Fitting a helical minibinder to IpgF

This site on IpgF, a protein from Enterobacteriaceae, poses a problem of mixed chemistry: methionines, leucines and tyrosines lie among charged side chains and exposed loop backbone. A binder has to cover the nonpolar surface without stranding polar groups that would otherwise be hydrated.

The target sequence was: MSRFVFILLCFIPHLGRADCWDKAGERYNIPSSLLKAIAEKESGFNKSAVNVNNNGSKDYGIMQINDFHSKRLREMGYSEEMLISHPCLSVHYAAKLLNEFMMMYGRGWEAVGAYNAGTSPKKKKERLKYAEDIYRRYLRIAAESKQNNRRI

The starting binder, 68 residues long, was: MTDKEILISLYEQAQKAVLENDSERYRELAEEIEKYVENLSGPEAEELRQKAKEFFEHLEVVKEEMKQ

This is the structural model for those sequences.
């Protein structure tokens, strides 16, 4: 009963447009629901989020990109303020970072864990703990997207 | 000035042109950046060409978002 396809609304509004979650996911072969799962965990989708870590570094924007990773963007003239004011830049750069971790660990869940816990050999438990949380969120978000499509 | 310092200055100018919607200035700067990295030689040249590609890729994301 709750599984419909939105014939007019879903087809017409999405013709010729893809949101930046889909574009970033397509660019790096990462499900857009996985990127959204990370955004939910990191910021609750708050594009203006800024958090200070114990070591004094900061995490910026909807994807909570750390100072360590944003240094490369600064070297190309992209400020941390732009990660906040341009959430699609944050989503794209986070997908790029996740793809880099996947080149290191393989296209699996330890790479997802590295997004939060980094790549230290001593941090494997922390990587897997983060990945487990993201996996639960990913399954829920992916299922909600599938049910919304079927509700049309 | 080093090649890196020259390119960083051009990147900042191109980004400013995009944020200000100055498409003629952006076109001129993009061409200047592309010509600069194409003509580079030496051990860092390919790295700098790859960074220029990344700069433009990120800038296209910003430009597309600004249209919304």

All structures and binding effects described here were computed, and none was measured. The binder met the target with its first and third helices. Each substitution was made on the running best, initially the starting design, and judged against it.

The first design carried K51→L in the third helix, where the lysine only grazed target E75 and M76. The predicted effect on binding was strongly unfavorable. The variant could not be placed on the target with confidence, and the lysine's marginal contacts do not explain why.

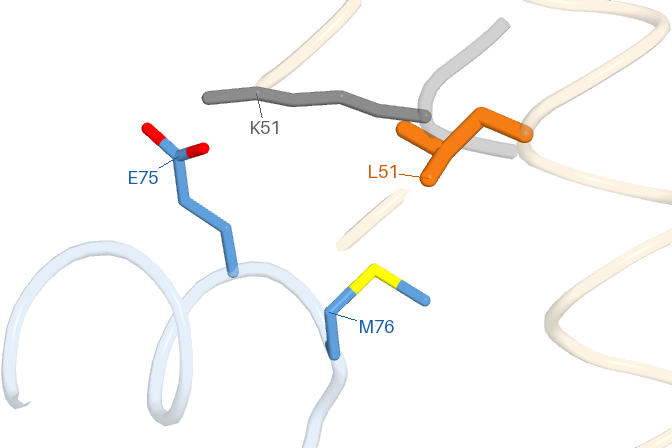
K51→L beside target E75 and M76, with the old side chain gray, the new one orange and target residues blue. Only one of the repeated predictions is pictured each time, with dashes for its possible hydrogen bonds; only those that persist from model to model count as bonds in the text.

Y11→L replaced a first-helix tyrosine that rested against target M76. Predicted binding deteriorated sharply, and no reliable pose emerged. Methionine packs well against aromatic rings, and leucine may have lacked the reach and flat face to cover it.

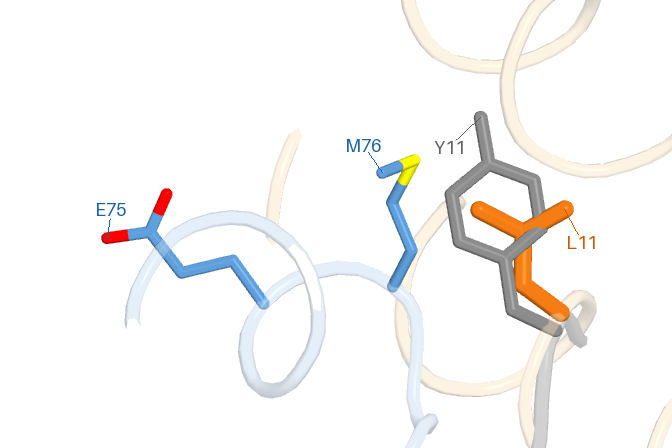
Y11→L near target E75 and M76, with the variant laid onto the earlier design's pose.

Q50→E changed a third-helix residue with no consistent target contact. The model expected binding to hold about level. The glutamate found no steady partner either, so the new charge probably stayed in solvent. The substitution was not kept.

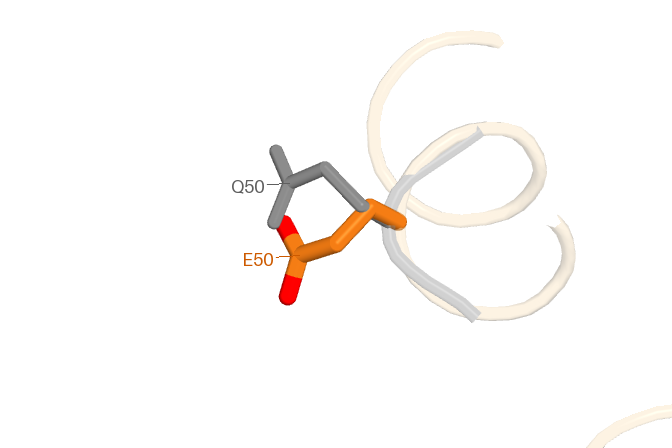
Q50→E, with no target residue close enough to be drawn.

L59→S altered a third-helix leucine that lay against target Y78 and hydrogen-bonded to it through its own backbone. Predicted affinity went far down, and the complex had no dependable pose. Serine retains the backbone groups, so the likelier costs were lost nonpolar bulk and a less stable helix.

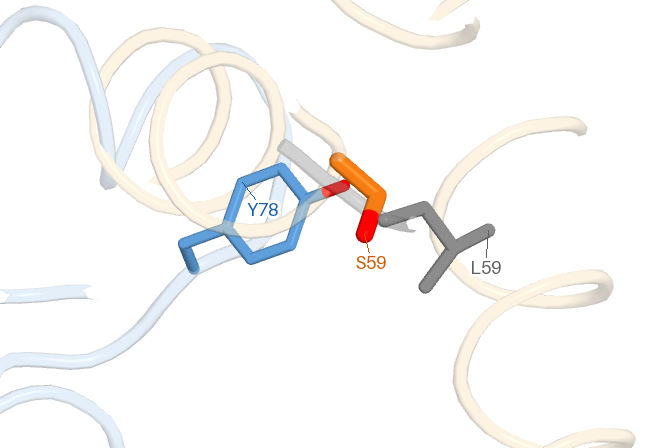
L59→S near target Y78, with the variant laid onto the earlier design's pose.

One turn earlier, binder F55 packed against target M76 and Y78 and also made a backbone hydrogen bond to Y78. The F55→T variant was predicted to bind far more weakly than the running best. Its placement was uncertain, perhaps because a small, partly polar side chain left both target residues uncovered.

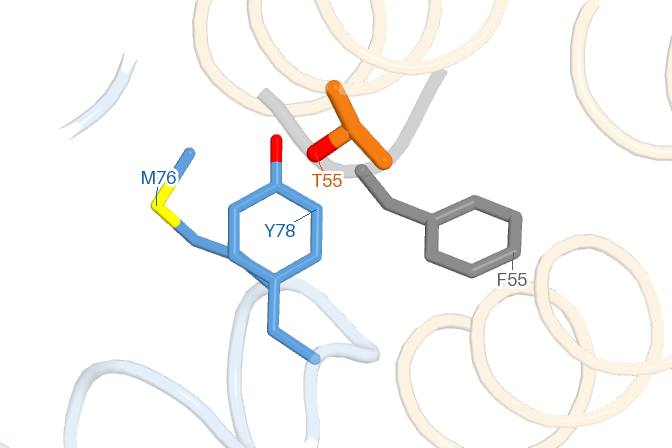
F55→T beside target M76 and Y78.

F55→V put a small, purely nonpolar group in place of the same ring. The computed verdict was unfavorable, by a plain margin. Again no pose could be trusted, which suggests that threonine's hydroxyl had not been the whole problem.

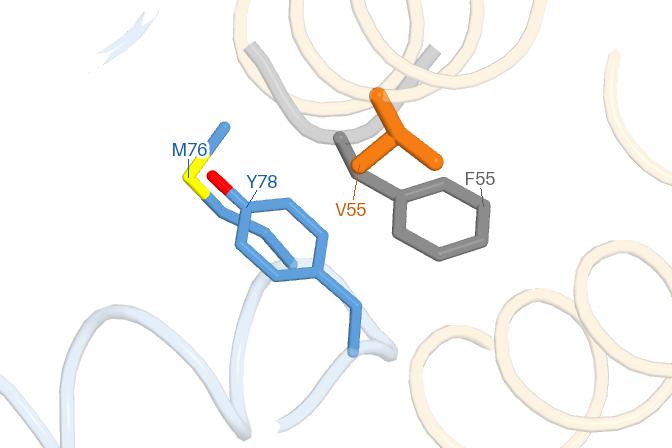
F55→V beside target M76 and Y78.

With F55→L, a larger, helix-friendly side chain replaced the ring lying on target M76 and Y78. Modelled binding worsened greatly, with no convincing pose. Hydrophobicity alone apparently could not stand in for phenylalanine's size and shape.

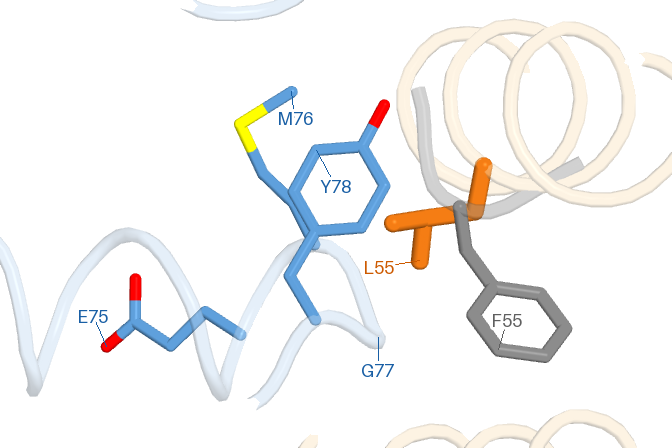
F55→L among target E75, M76, G77 and Y78.

H58→L changed the middle of the third helix, where the histidine sat against target L73, Y78, L89 and Y93. The model expected binding to rise substantially, and this design became the running best. The leucine packed against target Y78, L89 and H92. Burying histidine means stripping water from its ring nitrogens, which had no evident hydrogen-bond partner here, and leucine probably filled the hollow without that penalty.

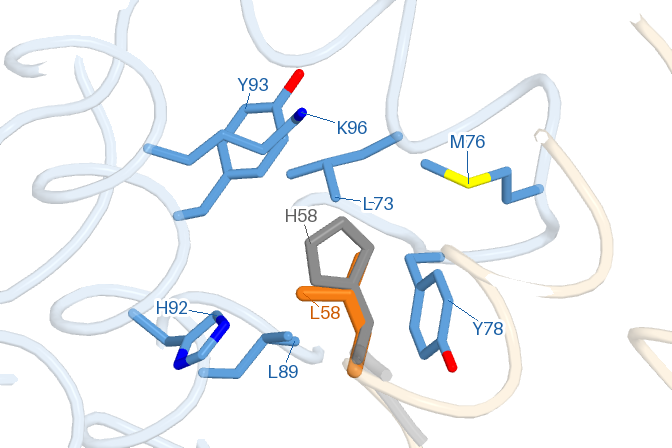
H58→L amid target L73, M76, Y78, L89, H92, Y93 and K96.

Q15→A, made with L58 now in place, shortened a first-helix glutamine that hydrogen-bonded to the backbone of target G77 and lay against Y78 and M82. Predicted affinity went down. Alanine only brushed G77; binder E12 picked up contact with that glycine, while binder E57 stopped packing against target H92. The loss of both the amide and its reach was the likely cause.

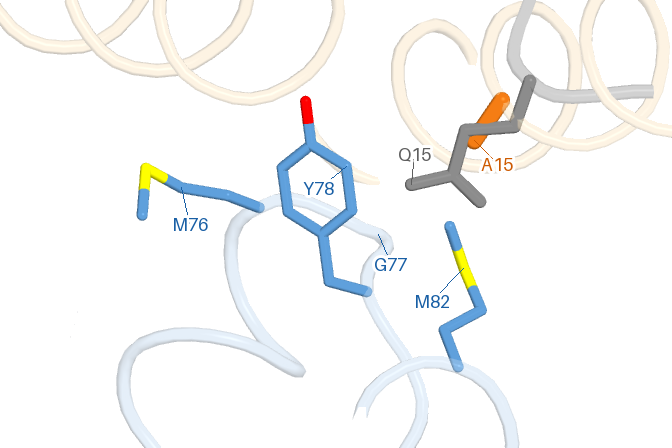
Q15→A beside target M76, G77, Y78 and M82.

F55→I returned to the ring covering target M76 and Y78. This variant was expected to bind far more weakly than the running best. Isoleucine kept both contacts and the backbone hydrogen bond, although binder E54 lost touch with M76. Since every smaller, nonaromatic replacement fared worse, the breadth of the ring probably mattered more than simply touching the same neighbours.

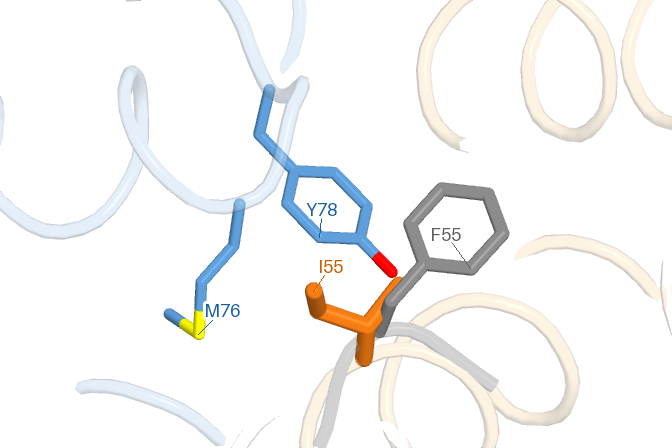
F55→I beside target M76 and Y78.

I8→E replaced a first-helix isoleucine that leaned on target E75. The predicted effect on binding was neutral, and the substitution was not carried forward. The glutamate scarcely reached E75, and binder E57 gained a hydrogen bond to target Y28. At this exposed edge, the like charges could presumably avoid each other.

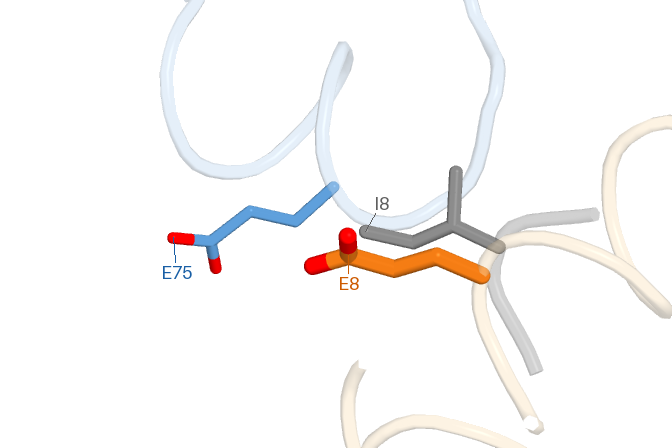
I8→E beside target E75.

Q15→E exchanged the amide that bonded to the backbone of target G77 for a carboxylate of nearly the same shape. Predicted binding deteriorated. Glutamate still packed against target Y78 and M82, but the hydrogen bond was gone. A carboxylate cannot donate to a backbone carbonyl, so length without a donor appeared insufficient.

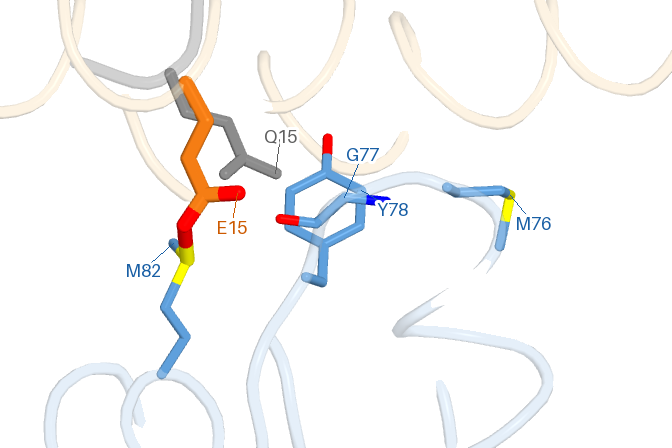
Q15→E beside target M76, G77, Y78 and M82.

L58→V shortened the leucine seated against target Y78, L89 and H92. The model expected binding to fall steeply. Valine touched target L73, Y78 and L89, but not H92. Binder E65 gained a hydrogen bond to target H86, while binder V62 lost H86 and L89, and binder I8 lost E75. A short, beta-branched residue probably underfilled the hollow and loosened the surrounding packing.

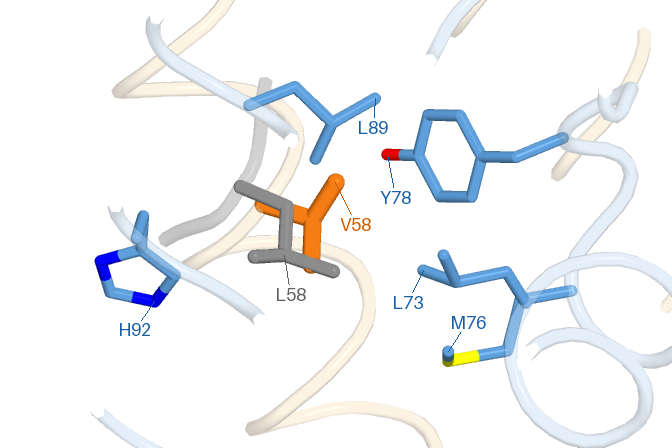
L58→V amid target L73, M76, Y78, L89 and H92.

L58→W put a much larger side chain against the same target residues. Predicted affinity dropped a long way. Tryptophan reached target L73, M76, Y78, L89, H92 and Y93, and new packing appeared elsewhere. However, binder F55 lost its backbone hydrogen bond to Y78, and binder E57 lost its salt bridge to target R27 and its hydrogen bond to H92. The indole seems to have been too bulky, spreading its contacts at the expense of its neighbours' polar interactions.

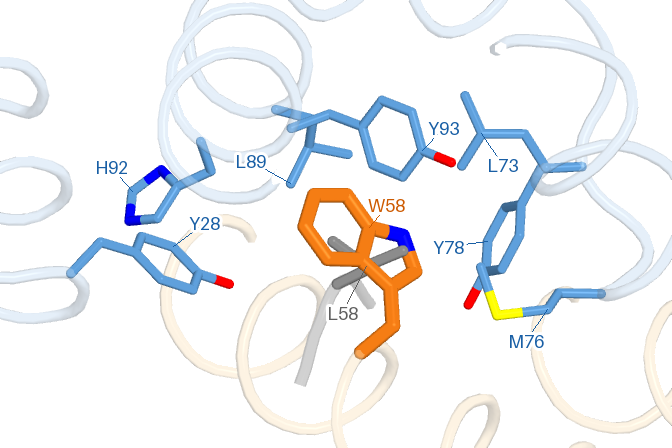
L58→W amid target Y28, L73, M76, Y78, L89, H92 and Y93.

L58→E placed a charge where leucine met target Y78, L89 and H92. The variant was predicted to bind much more weakly than the running best. The pose shifted, with glutamate touching target M76, hydrogen-bonding to H92 and forming a salt bridge with K96. Binder Y11 left M76, binder Q15 traded the backbone of G77 for that of M76, and binder K51 lost a salt bridge to target E75. The carboxylate was probably too costly to bury and drew the binder toward polar partners.

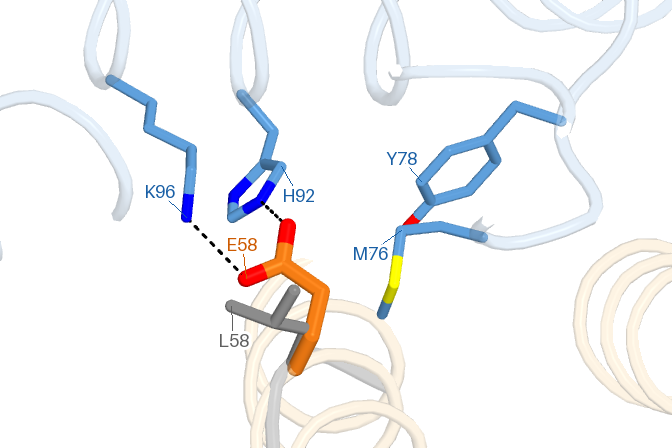
L58→E near target M76, Y78, H92 and K96, with the old binder laid onto the new pose.

K51→L was then made on the L58 design, in which the lysine formed a salt bridge with target E75. The computed verdict was favorable, and this became the running best. Leucine packed against target R72, E75 and M76, and binder Q15 gained a hydrogen bond to the M76 backbone. Covering the methionine and the aliphatic stems of the charged residues may have been worth more than an exposed salt bridge. The same substitution had fared far worse with H58 present, so its benefit seemed to depend on L58, perhaps because that residue seated the helix more securely.

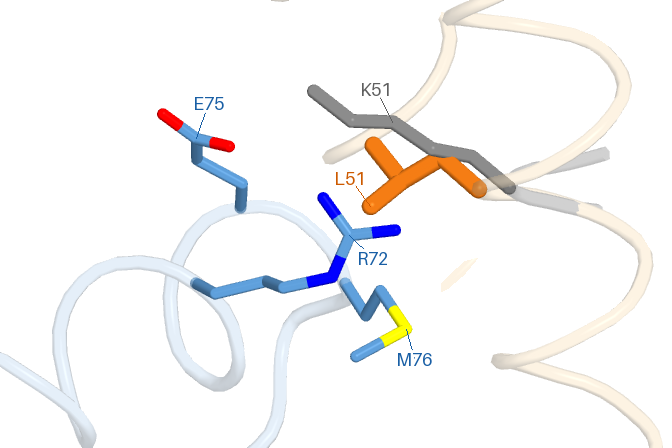
K51→L beside target R72, E75 and M76.

E65→T, on the design carrying both leucines, changed a residue near the end of the third helix that lay along target H86, P87 and C88 and hydrogen-bonded to the C88 backbone. Modelled binding worsened. Threonine kept only the packing against C88, and was probably too short to span that stretch or accept the hydrogen bond.

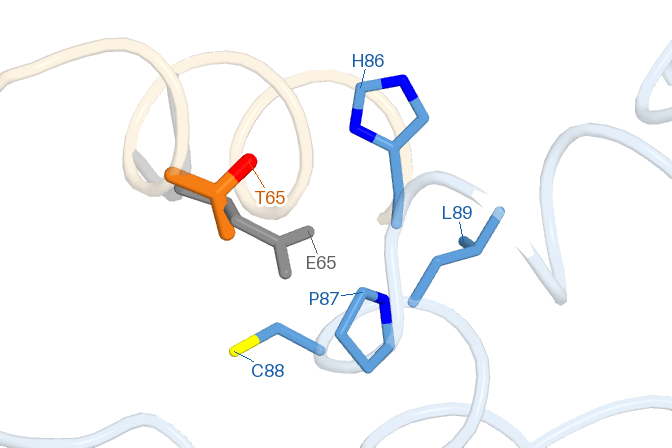
E65→T beside target H86, P87, C88 and L89.

Q15→N removed a methylene from the glutamine, which now bonded to the backbones of target M76 and G77 and rested on Y78. The model expected binding to fall. Asparagine kept the G77 bond and packed against target Y78 and M82, but missed the M76 backbone; binder E12 again touched G77. Taken with alanine and glutamate, this suggests that the position needed both an amide and glutamine's length.

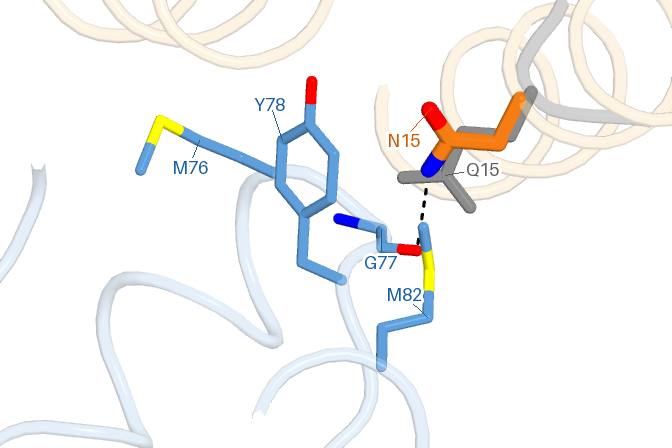
Q15→N beside target M76, G77, Y78 and M82.

The best design overall carried H58→L and K51→L. It had a confidently modelled interface and was predicted to bind far better than the start.

Its sequence was: MTDKEILISLYEQAQKAVLENDSERYRELAEEIEKYVENLSGPEAEELRQLAKEFFELLEVVKEEMKQ

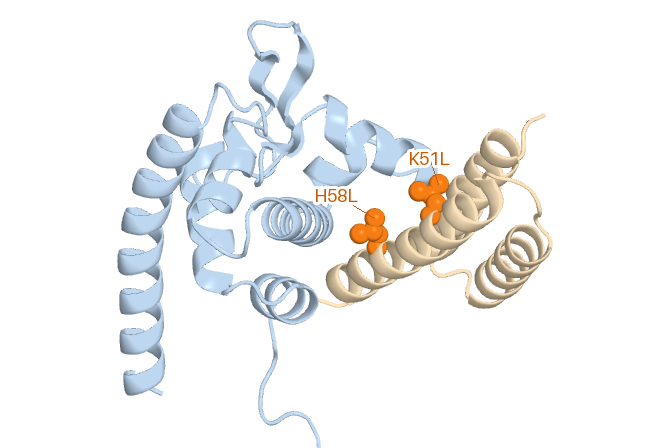
The final complex, with the target pale blue, the binder pale orange and the substituted side chains, L51 and L58, as orange spheres.

The predictions favor a binder that covers target M76 and Y78 with closely fitted nonpolar side chains. Binder position 58 suits leucine, which in the final model met target M76, Y78, L89, H92 and Y93; histidine, valine, tryptophan and glutamate all fared much worse. The models also favor aromatic rings at binder positions 11 and 55, leucine at 59, and leucine at 51 provided L58 is present.

Around that core, they favor long polar side chains that reach the target's backbone: binder Q15 at M76 and G77, and binder E65 at C88. Binder E54, E57 and E64 paired with the target's basic residues, though they were never varied, while positions 8 and 50 tolerated glutamate without predicted gain. The changes to avoid are shrinking the core residues, putting charge or excess bulk at 58, shortening the polar anchors and removing the hydrogen-bond donor at 15.